Tuning a nanobody against an Asticcacaulis endonuclease domain

The starting design is a 113-residue nanobody with no well-defined position on its target, an endonuclease domain-containing protein from Asticcacaulis machinosus. Every structure and binding outcome here comes from computation, not measurement.

Target: MTNDMRCAAKALRADMSLPEMLVWTRLKQRIIGRPVFRRQYPIGPYVADFYCSRARLVIEIDGMAHDIGDRPERDIIRDKWLRDKGLEVYRIQATDVLANPVEVVEGIIVVTLNRLKLFTP

Starting binder: DVQLVESGGGLVQPGGSLRLSCAASESTFGNYYMAWYRQGPGEQRELVAVISSSGETLYADSVKGRFTISRDNAKNMVYLLMSNLRPEDTAVYYCNRPGGRPWGQGTQVTVSS

Co-folded model of the target and the binder:
Amino acid sequence: MTNDMRCAAKALRADMSLPEMLVWTRLKQRIIGRPVFRRQYPIGPYVADFYCSRARLVIEIDGMAHDIGDRPERDIIRDKWLRDKGLEVYRIQATDVLANPVEVVEGIIVVTLNRLKLFTP
Amino acid sequence: DVQLVESGGGLVQPGGSLRLSCAASESTFGNYYMAWYRQGPGEQRELVAVISSSGETLYADSVKGRFTISRDNAKNMVYLLMSNLRPEDTAVYYCNRPGGRPWGQGTQVTVSS
Repeated sequence: MTNDMRCAAKALRADMSLPEMLVWTRLKQRIIGRPVFRRQYPIGPYVADFYCSRARLVIEIDGMAHDIGDRPERDIIRDKWLRDKGLEVYRIQATDVLANPVEVVEGIIVVTLNRLKLFTP
Repeated sequence: DVQLVESGGGLVQPGGSLRLSCAASESTFGNYYMAWYRQGPGEQRELVAVISSSGETLYADSVKGRFTISRDNAKNMVYLLMSNLRPEDTAVYYCNRPGGRPWGQGTQVTVSS
């Protein structure tokens, strides 16, 4: 990865909202049996909030402040593009994260691990 | 701001069947994963089944082959078809997004002779 690409990745990470930060601090830990996630991961014309490549799973947090101007129509187009590429979209309400980030992350892990079974029989 | 109403519970004999329904008030509910949970007497709430926005399903090992989760996005409904019910399936059943709040009132399923 070039220095320019590294700087771009850092700038993208600097745009994390509070719900994203609450999820990321719990997802980034390397624990035996836990899937590995990336944050602010570029996929085609889009940037995924979180991504697990082994599960082919994109995680999106809805209703965050930096999504000002976000529209249901744009979400439909984005999600279809991602699904056409073989990726699944797991969408989470920001308010759920703020209310109970531990339970949200546990849900992410369960969904991810079960999806991994589809690709690693 | 999604409100969820569970229904379809009742008293049933072992080996019987029930179909639970979950009505969601939010018109964009089809964009989210939905799940059924259950909580038996004195137990923690546990995940039973999950359905993705695209219809992919997963199940707890204890219910595989007996329960089927499904959804109708046009009607904002999620269902749990329960077959070959056992006394250990007795619980209050809830639907929600995984990690979501608030919880509905749930619907009681009692499997007893």

Residues are numbered sequentially along each chain, not by an antibody scheme. Each round mutates the current lead, the best design so far, and is compared with it.

Round 1 makes Y33N in the binder's CDR1, where the tyrosine has no reliable contacts. If the binder takes on this mutation, its engagement with the target will likely be impaired. The variant is also unplaced, so contacts cannot explain the difference. The starting design remains the lead.

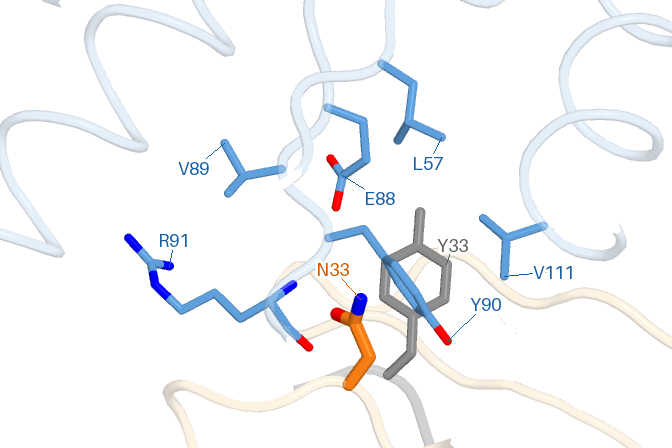
Y33N near target E88, Y90 and R91, with the old side chain gray, the new one orange and target residues blue. Dashes in these pictures mark polar contacts in a single prediction; some don't hold up in repeat predictions, and the text doesn't count them.

Round 2 combines S53G and L58Y in CDR2, neither position having a defined partner. The pair is modeled to enhance binding greatly, and both mutations are kept. The binder now settles on the target, with its Y58 against the helical target residue N114, while its G53 makes no lasting contact. The broad ring plausibly provides an anchor, though glycine may also help the loop bend.

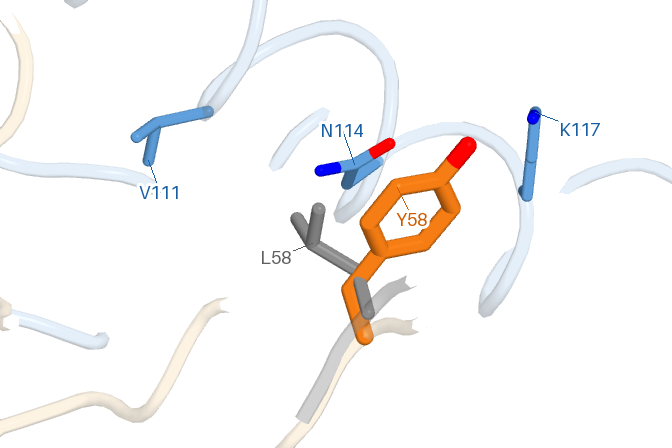
L58Y with target V111, N114 and K117.

Round 3 pairs Y32K in CDR1 with Y58F. Binder Y32 hydrogen-bonds to target D62 and lies against target R91, I92 and Q93, while binder Y58 rests on target N114. As a variant of the current lead, this is predicted to be a much weaker binder. It has no dependable placement, and this round alone cannot say which tyrosine is missed.

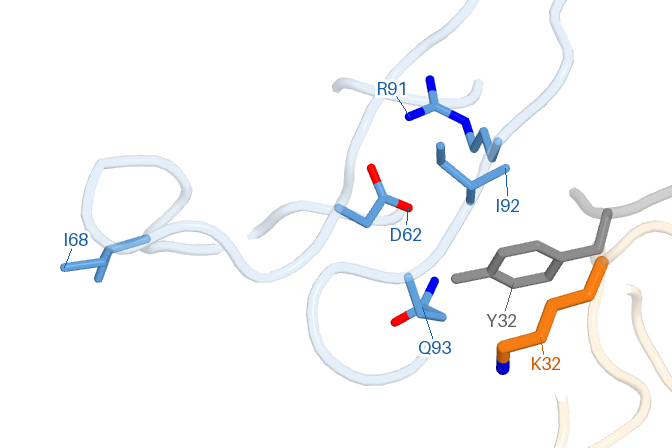
Y32K with target D62, R91, I92 and Q93.

Round 4 makes S54G in CDR2, where the serine touches target R83 and hydrogen-bonds to target E88. Relative to the current lead, the mutation is likely detrimental to binding. Glycine only grazes E88, which suggests that the hydroxyl is a useful partner for this carboxylate. Serine stays.

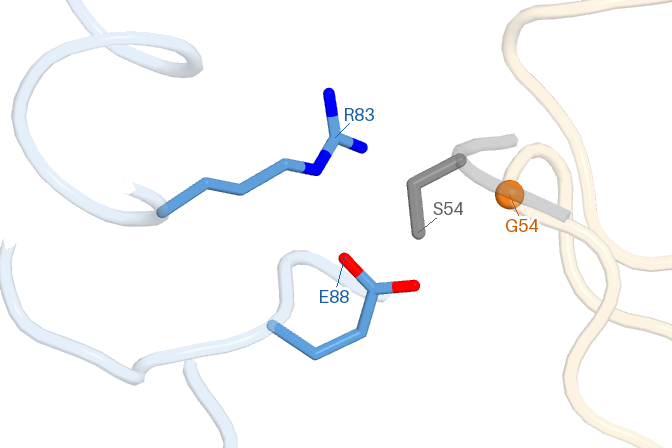
S54G with target R83 and E88.

Round 5 introduces E26R and Y33K in CDR1. Binder E26 has no regular partner, whereas binder Y33 lies against target E88, Y90 and V111. After these mutations, the predicted affinity is much lower, and the model no longer places the binder reliably. A charged lysine may sit poorly on this partly nonpolar patch, but its effect cannot be separated from that of E26R.

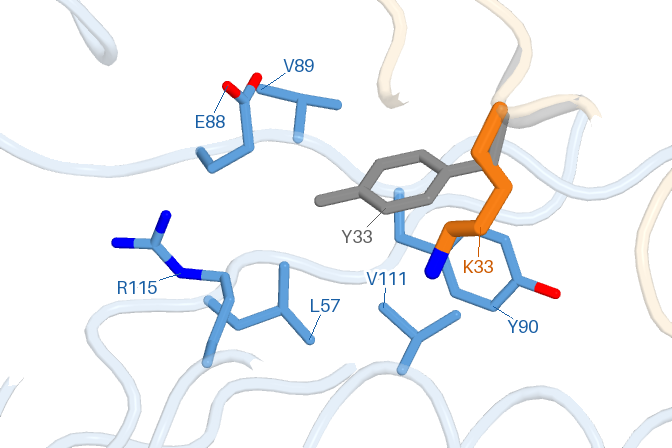
Y33K laid onto the earlier design's pose, near target E88, Y90 and V111.

Round 6 tests Y32K alone, replacing the tyrosine that contacts target D62 and R91 through Q93. With this mutation, the binder's engagement will likely be enhanced, and the variant becomes the current lead. The lysine itself finds no steady partner, but the binder shifts. Its Y33 trades packing against target E88 for a hydrogen bond, and its framework L47 meets target E106 and V110. Hydrogen bonds from binder S54 to target E88 and from the binder's P98 backbone to target Y90 are lost.

Removing the ring seems to permit a better overall seating. The result also points to Y58F as the damaging mutation in round 3.

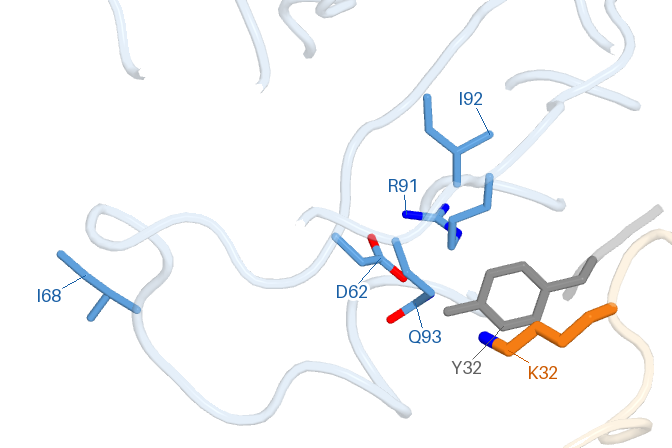
Y32K with target D62, I68, R91, I92 and Q93.

Round 7 makes P98V in CDR3, where proline lightly brushes target Y90, D96, E103, V104 and G107. In the model, this appears to impair binding. Valine packs against target Y90 and G107, and the binder moves so that its K32 forms a salt bridge with target D62 and touches R91 and I92. However, binder Y33 loses its hydrogen bond and binder L47 leaves the helix. Proline, which is retained, may hold the loop in a shape that suits the whole interface.

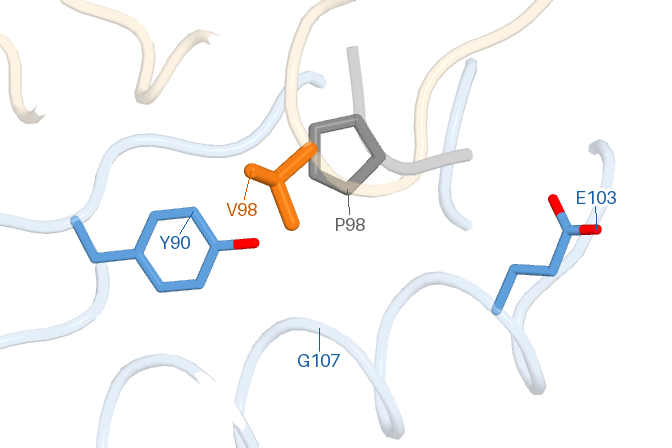
P98V with target Y90, E103 and G107.

Round 8 tries Y58L, at a tyrosine that now spans target V111, N114 and R115. This variant of the current lead is expected to be a far weaker binder, and it has no settled pose. Leucine probably cannot cover that helical surface as a flat ring does. Since glycine is still present at binder position 53, the result shows that the modeled gain in round 2 needs the tyrosine.

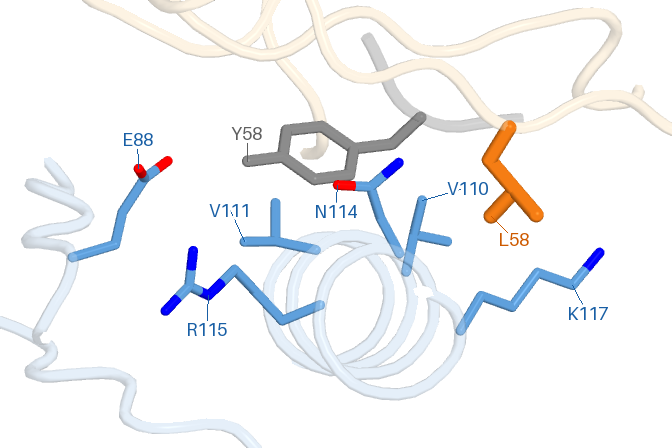
Y58L with target V110, V111, N114 and R115.

Round 9 combines Y58S with G99F in CDR3. Binder Y58 covers the same three helical residues, and the backbone of binder G99 hydrogen-bonds to N100 in a target loop. Together the mutations are likely very detrimental to binding, and no reliable complex emerges. Losing the ring at one site or adding bulk at the other could each be responsible.

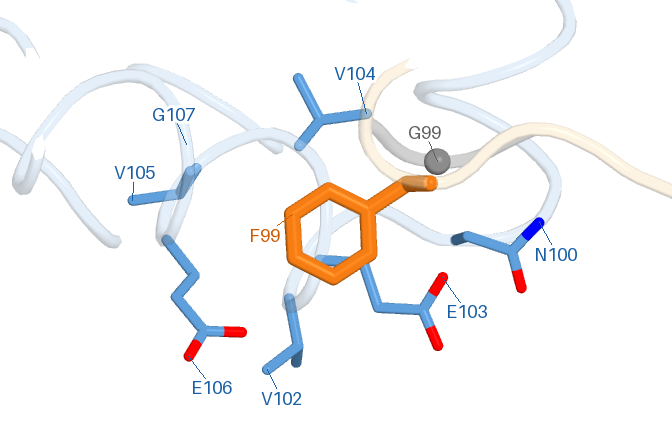
G99F laid onto the earlier design's pose, near target N100, E103, V104 and G107.

Round 10 makes R97A in CDR3, at an arginine that forms a salt bridge with target D96. After this mutation, the computed affinity is far lower and the binder's position becomes uncertain. Alanine has neither the reach nor the charge to meet the aspartate, so that ion pair probably helps secure the loop.

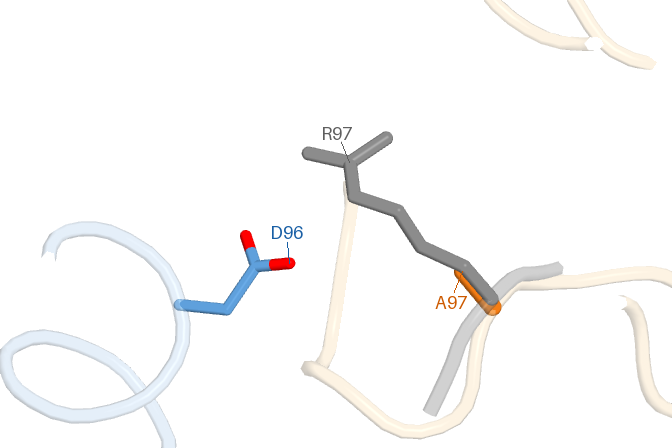
R97A laid onto the earlier design's pose, with target D96.

Round 11 makes S52N in CDR2, where serine only skims target E88. If the binder takes on this mutation, its engagement will likely be severely impaired. No stable placement is found. So faint a contact does not explain the loss, although the larger amide may crowd the interface or disturb the loop.

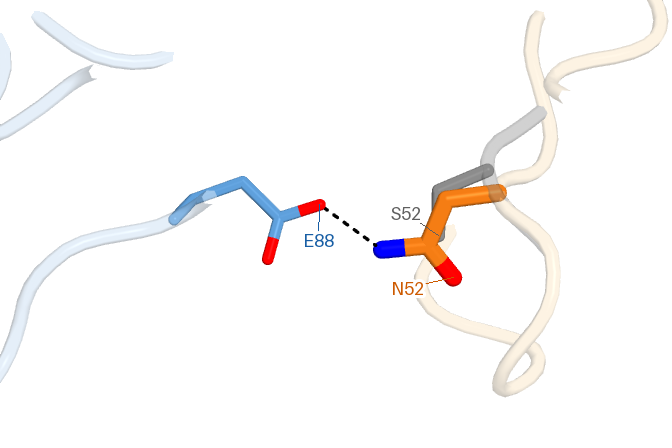
S52N with target E88.

Round 12 tests R101K in CDR3. The arginine packs against and hydrogen-bonds to target N100 and forms a salt bridge with target E103. The modeled exchange appears to impair binding greatly. Lysine merely brushes target D96 and A99, while binder G99 loses its bond to target N100 and binder L47 loses contact with target E106. Positive charge alone seems insufficient, probably because arginine's broad guanidinium group can serve two partners at once.

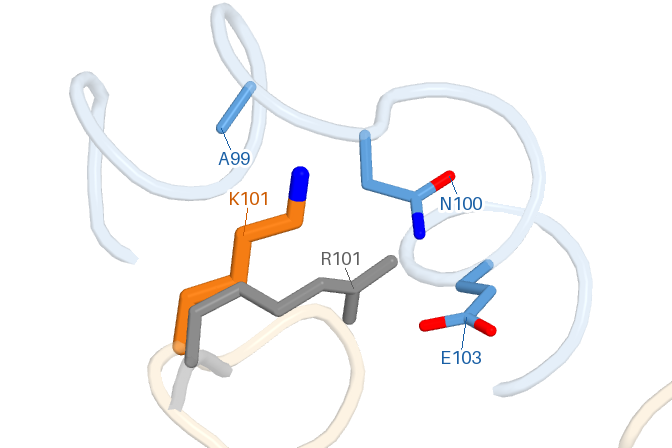
R101K with target A99, N100 and E103.

Round 13 pairs Y33T with E56W in CDR2. Binder Y33 hydrogen-bonds to target E88 and packs against target Y90 and V111. Binder E56 forms a salt bridge with target R115 but also lies near the like-charged target E88. The double mutant is predicted to be a much weaker binder than the current lead, and it lacks a defined pose. Threonine may be too short to reach a partner, or tryptophan too bulky for its charged surroundings.

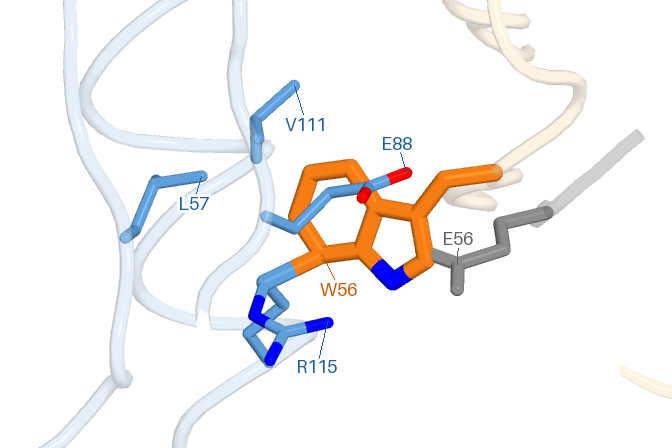
E56W with target L57, E88, V111 and R115.

Round 14 makes Y33W, at the same tyrosine contacting target E88, Y90 and V111. This is likely highly detrimental to binding. Tryptophan touches all three residues but forms no hydrogen bond to E88. Binder P98 gains packing on target Y90, while binder R101 moves against target A99 and loses its bonds to target N100 and E103. The larger ring appears to unsettle the polar contacts of CDR3.

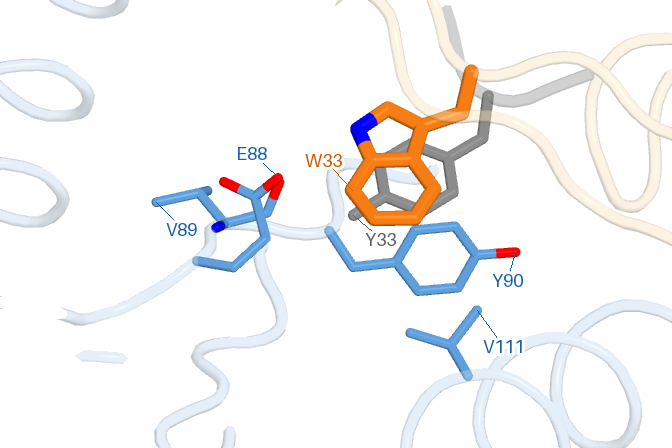
Y33W with target E88, V89, Y90 and V111.

Round 15 combines Y33K with R97H, replacing the binder's partners for target E88 and D96. After these mutations, the expected affinity is much lower, with no trustworthy pose. Histidine is shorter than arginine and mostly uncharged, so it would be a poor salt-bridge partner, but the lysine may share the blame.

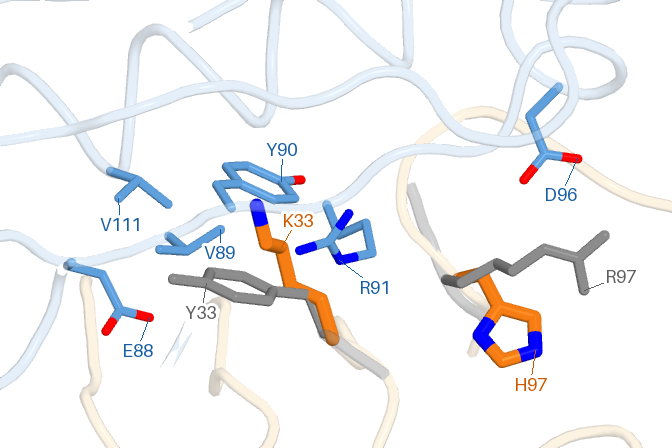
Y33K and R97H laid onto the earlier design's pose, near target E88, Y90 and D96.

Round 16 makes G99H, at the glycine whose backbone bonds to target N100. With histidine here, the binder's engagement will likely be greatly impaired. The model cannot settle on a placement. There may be little room for a side chain, or the loop may need a backbone shape that glycine adopts most easily.

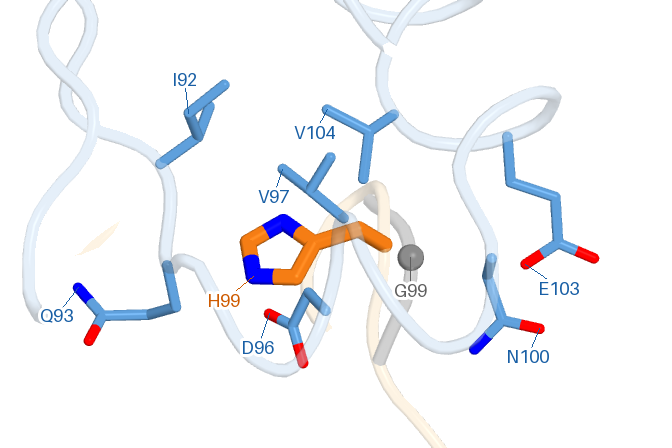
G99H laid onto the earlier design's pose, near target D96, N100, E103 and V104.

Round 17 tries G99R at that same contact with target N100. As modeled, it appears to impair binding severely, again leaving the binder unplaced. The nearby acidic target residues D96 and E103 do not rescue it, which fits a limit set by space or backbone geometry.

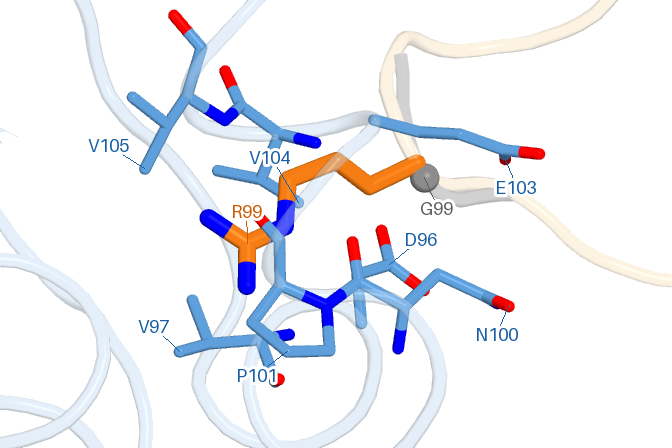
G99R laid onto the earlier design's pose, near target D96, N100 and E103.

Round 18 applies Y33N to the current lead, whose tyrosine bonds to target E88 and rests on target Y90 and V111. The variant is predicted to be a stronger binder and is kept. Asparagine packs against target Y90 and hydrogen-bonds both to it and to the backbone of target R91. Binder V50 moves from target V111 to Y90, binder S52 also meets Y90, and binder K32 reaches target Q93, although the salt bridge from binder E56 to target R115 is lost.

The compact amide seems to let the binder close onto the target strand. The same mutation lowered predicted binding in round 1, so its benefit probably depends on the seating established by the intervening mutations.

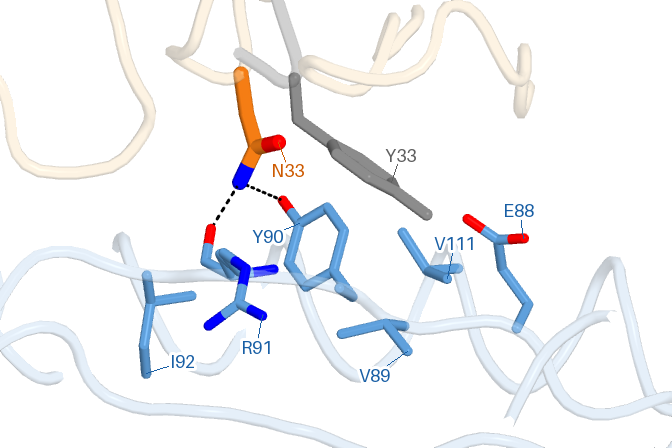
Y33N with target E88, Y90, R91 and V111.

The best design carries Y32K, Y33N, S53G and L58Y. It has a confidently modeled interface and is predicted to bind far better than the starting design.

Final binder: DVQLVESGGGLVQPGGSLRLSCAASESTFGNKNMAWYRQGPGEQRELVAVISGSGETYYADSVKGRFTISRDNAKNMVYLLMSNLRPEDTAVYYCNRPGGRPWGQGTQVTVSS

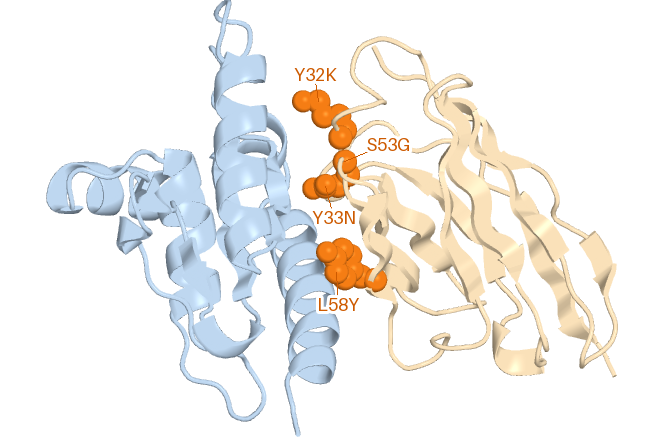
The final complex, with the target pale blue, the binder pale orange and the side chains that differ from the start as orange spheres.

The predictions favor a binder that holds three neighboring parts of this target. On the helix bearing target V111, N114 and R115, they favor tyrosine at binder position 58, with leucine and apparently even phenylalanine falling short. Binder L47 against target E106 and V110, a backbone bond from binder Y59 to target N114, and a salt bridge from binder D61 to target K117 accompany it, though these positions are untested.

Along the target strand from E88 to Q93, the predictions favor compact polar side chains: asparagine at binder position 33 for target Y90 and R91 once the binder is seated, serine at 52, and serine at 54 for target E88. Lysine is preferred to tyrosine at binder position 32. Around target D96, N100 and E103, they favor arginines at binder positions 97 and 101, with proline at 98 and glycine at 99 between them.

The changes to avoid are added bulk at binder positions 33, 52 and 99, replacement of either of those arginines, and any local gain in contact that pulls the rest of the binder out of place.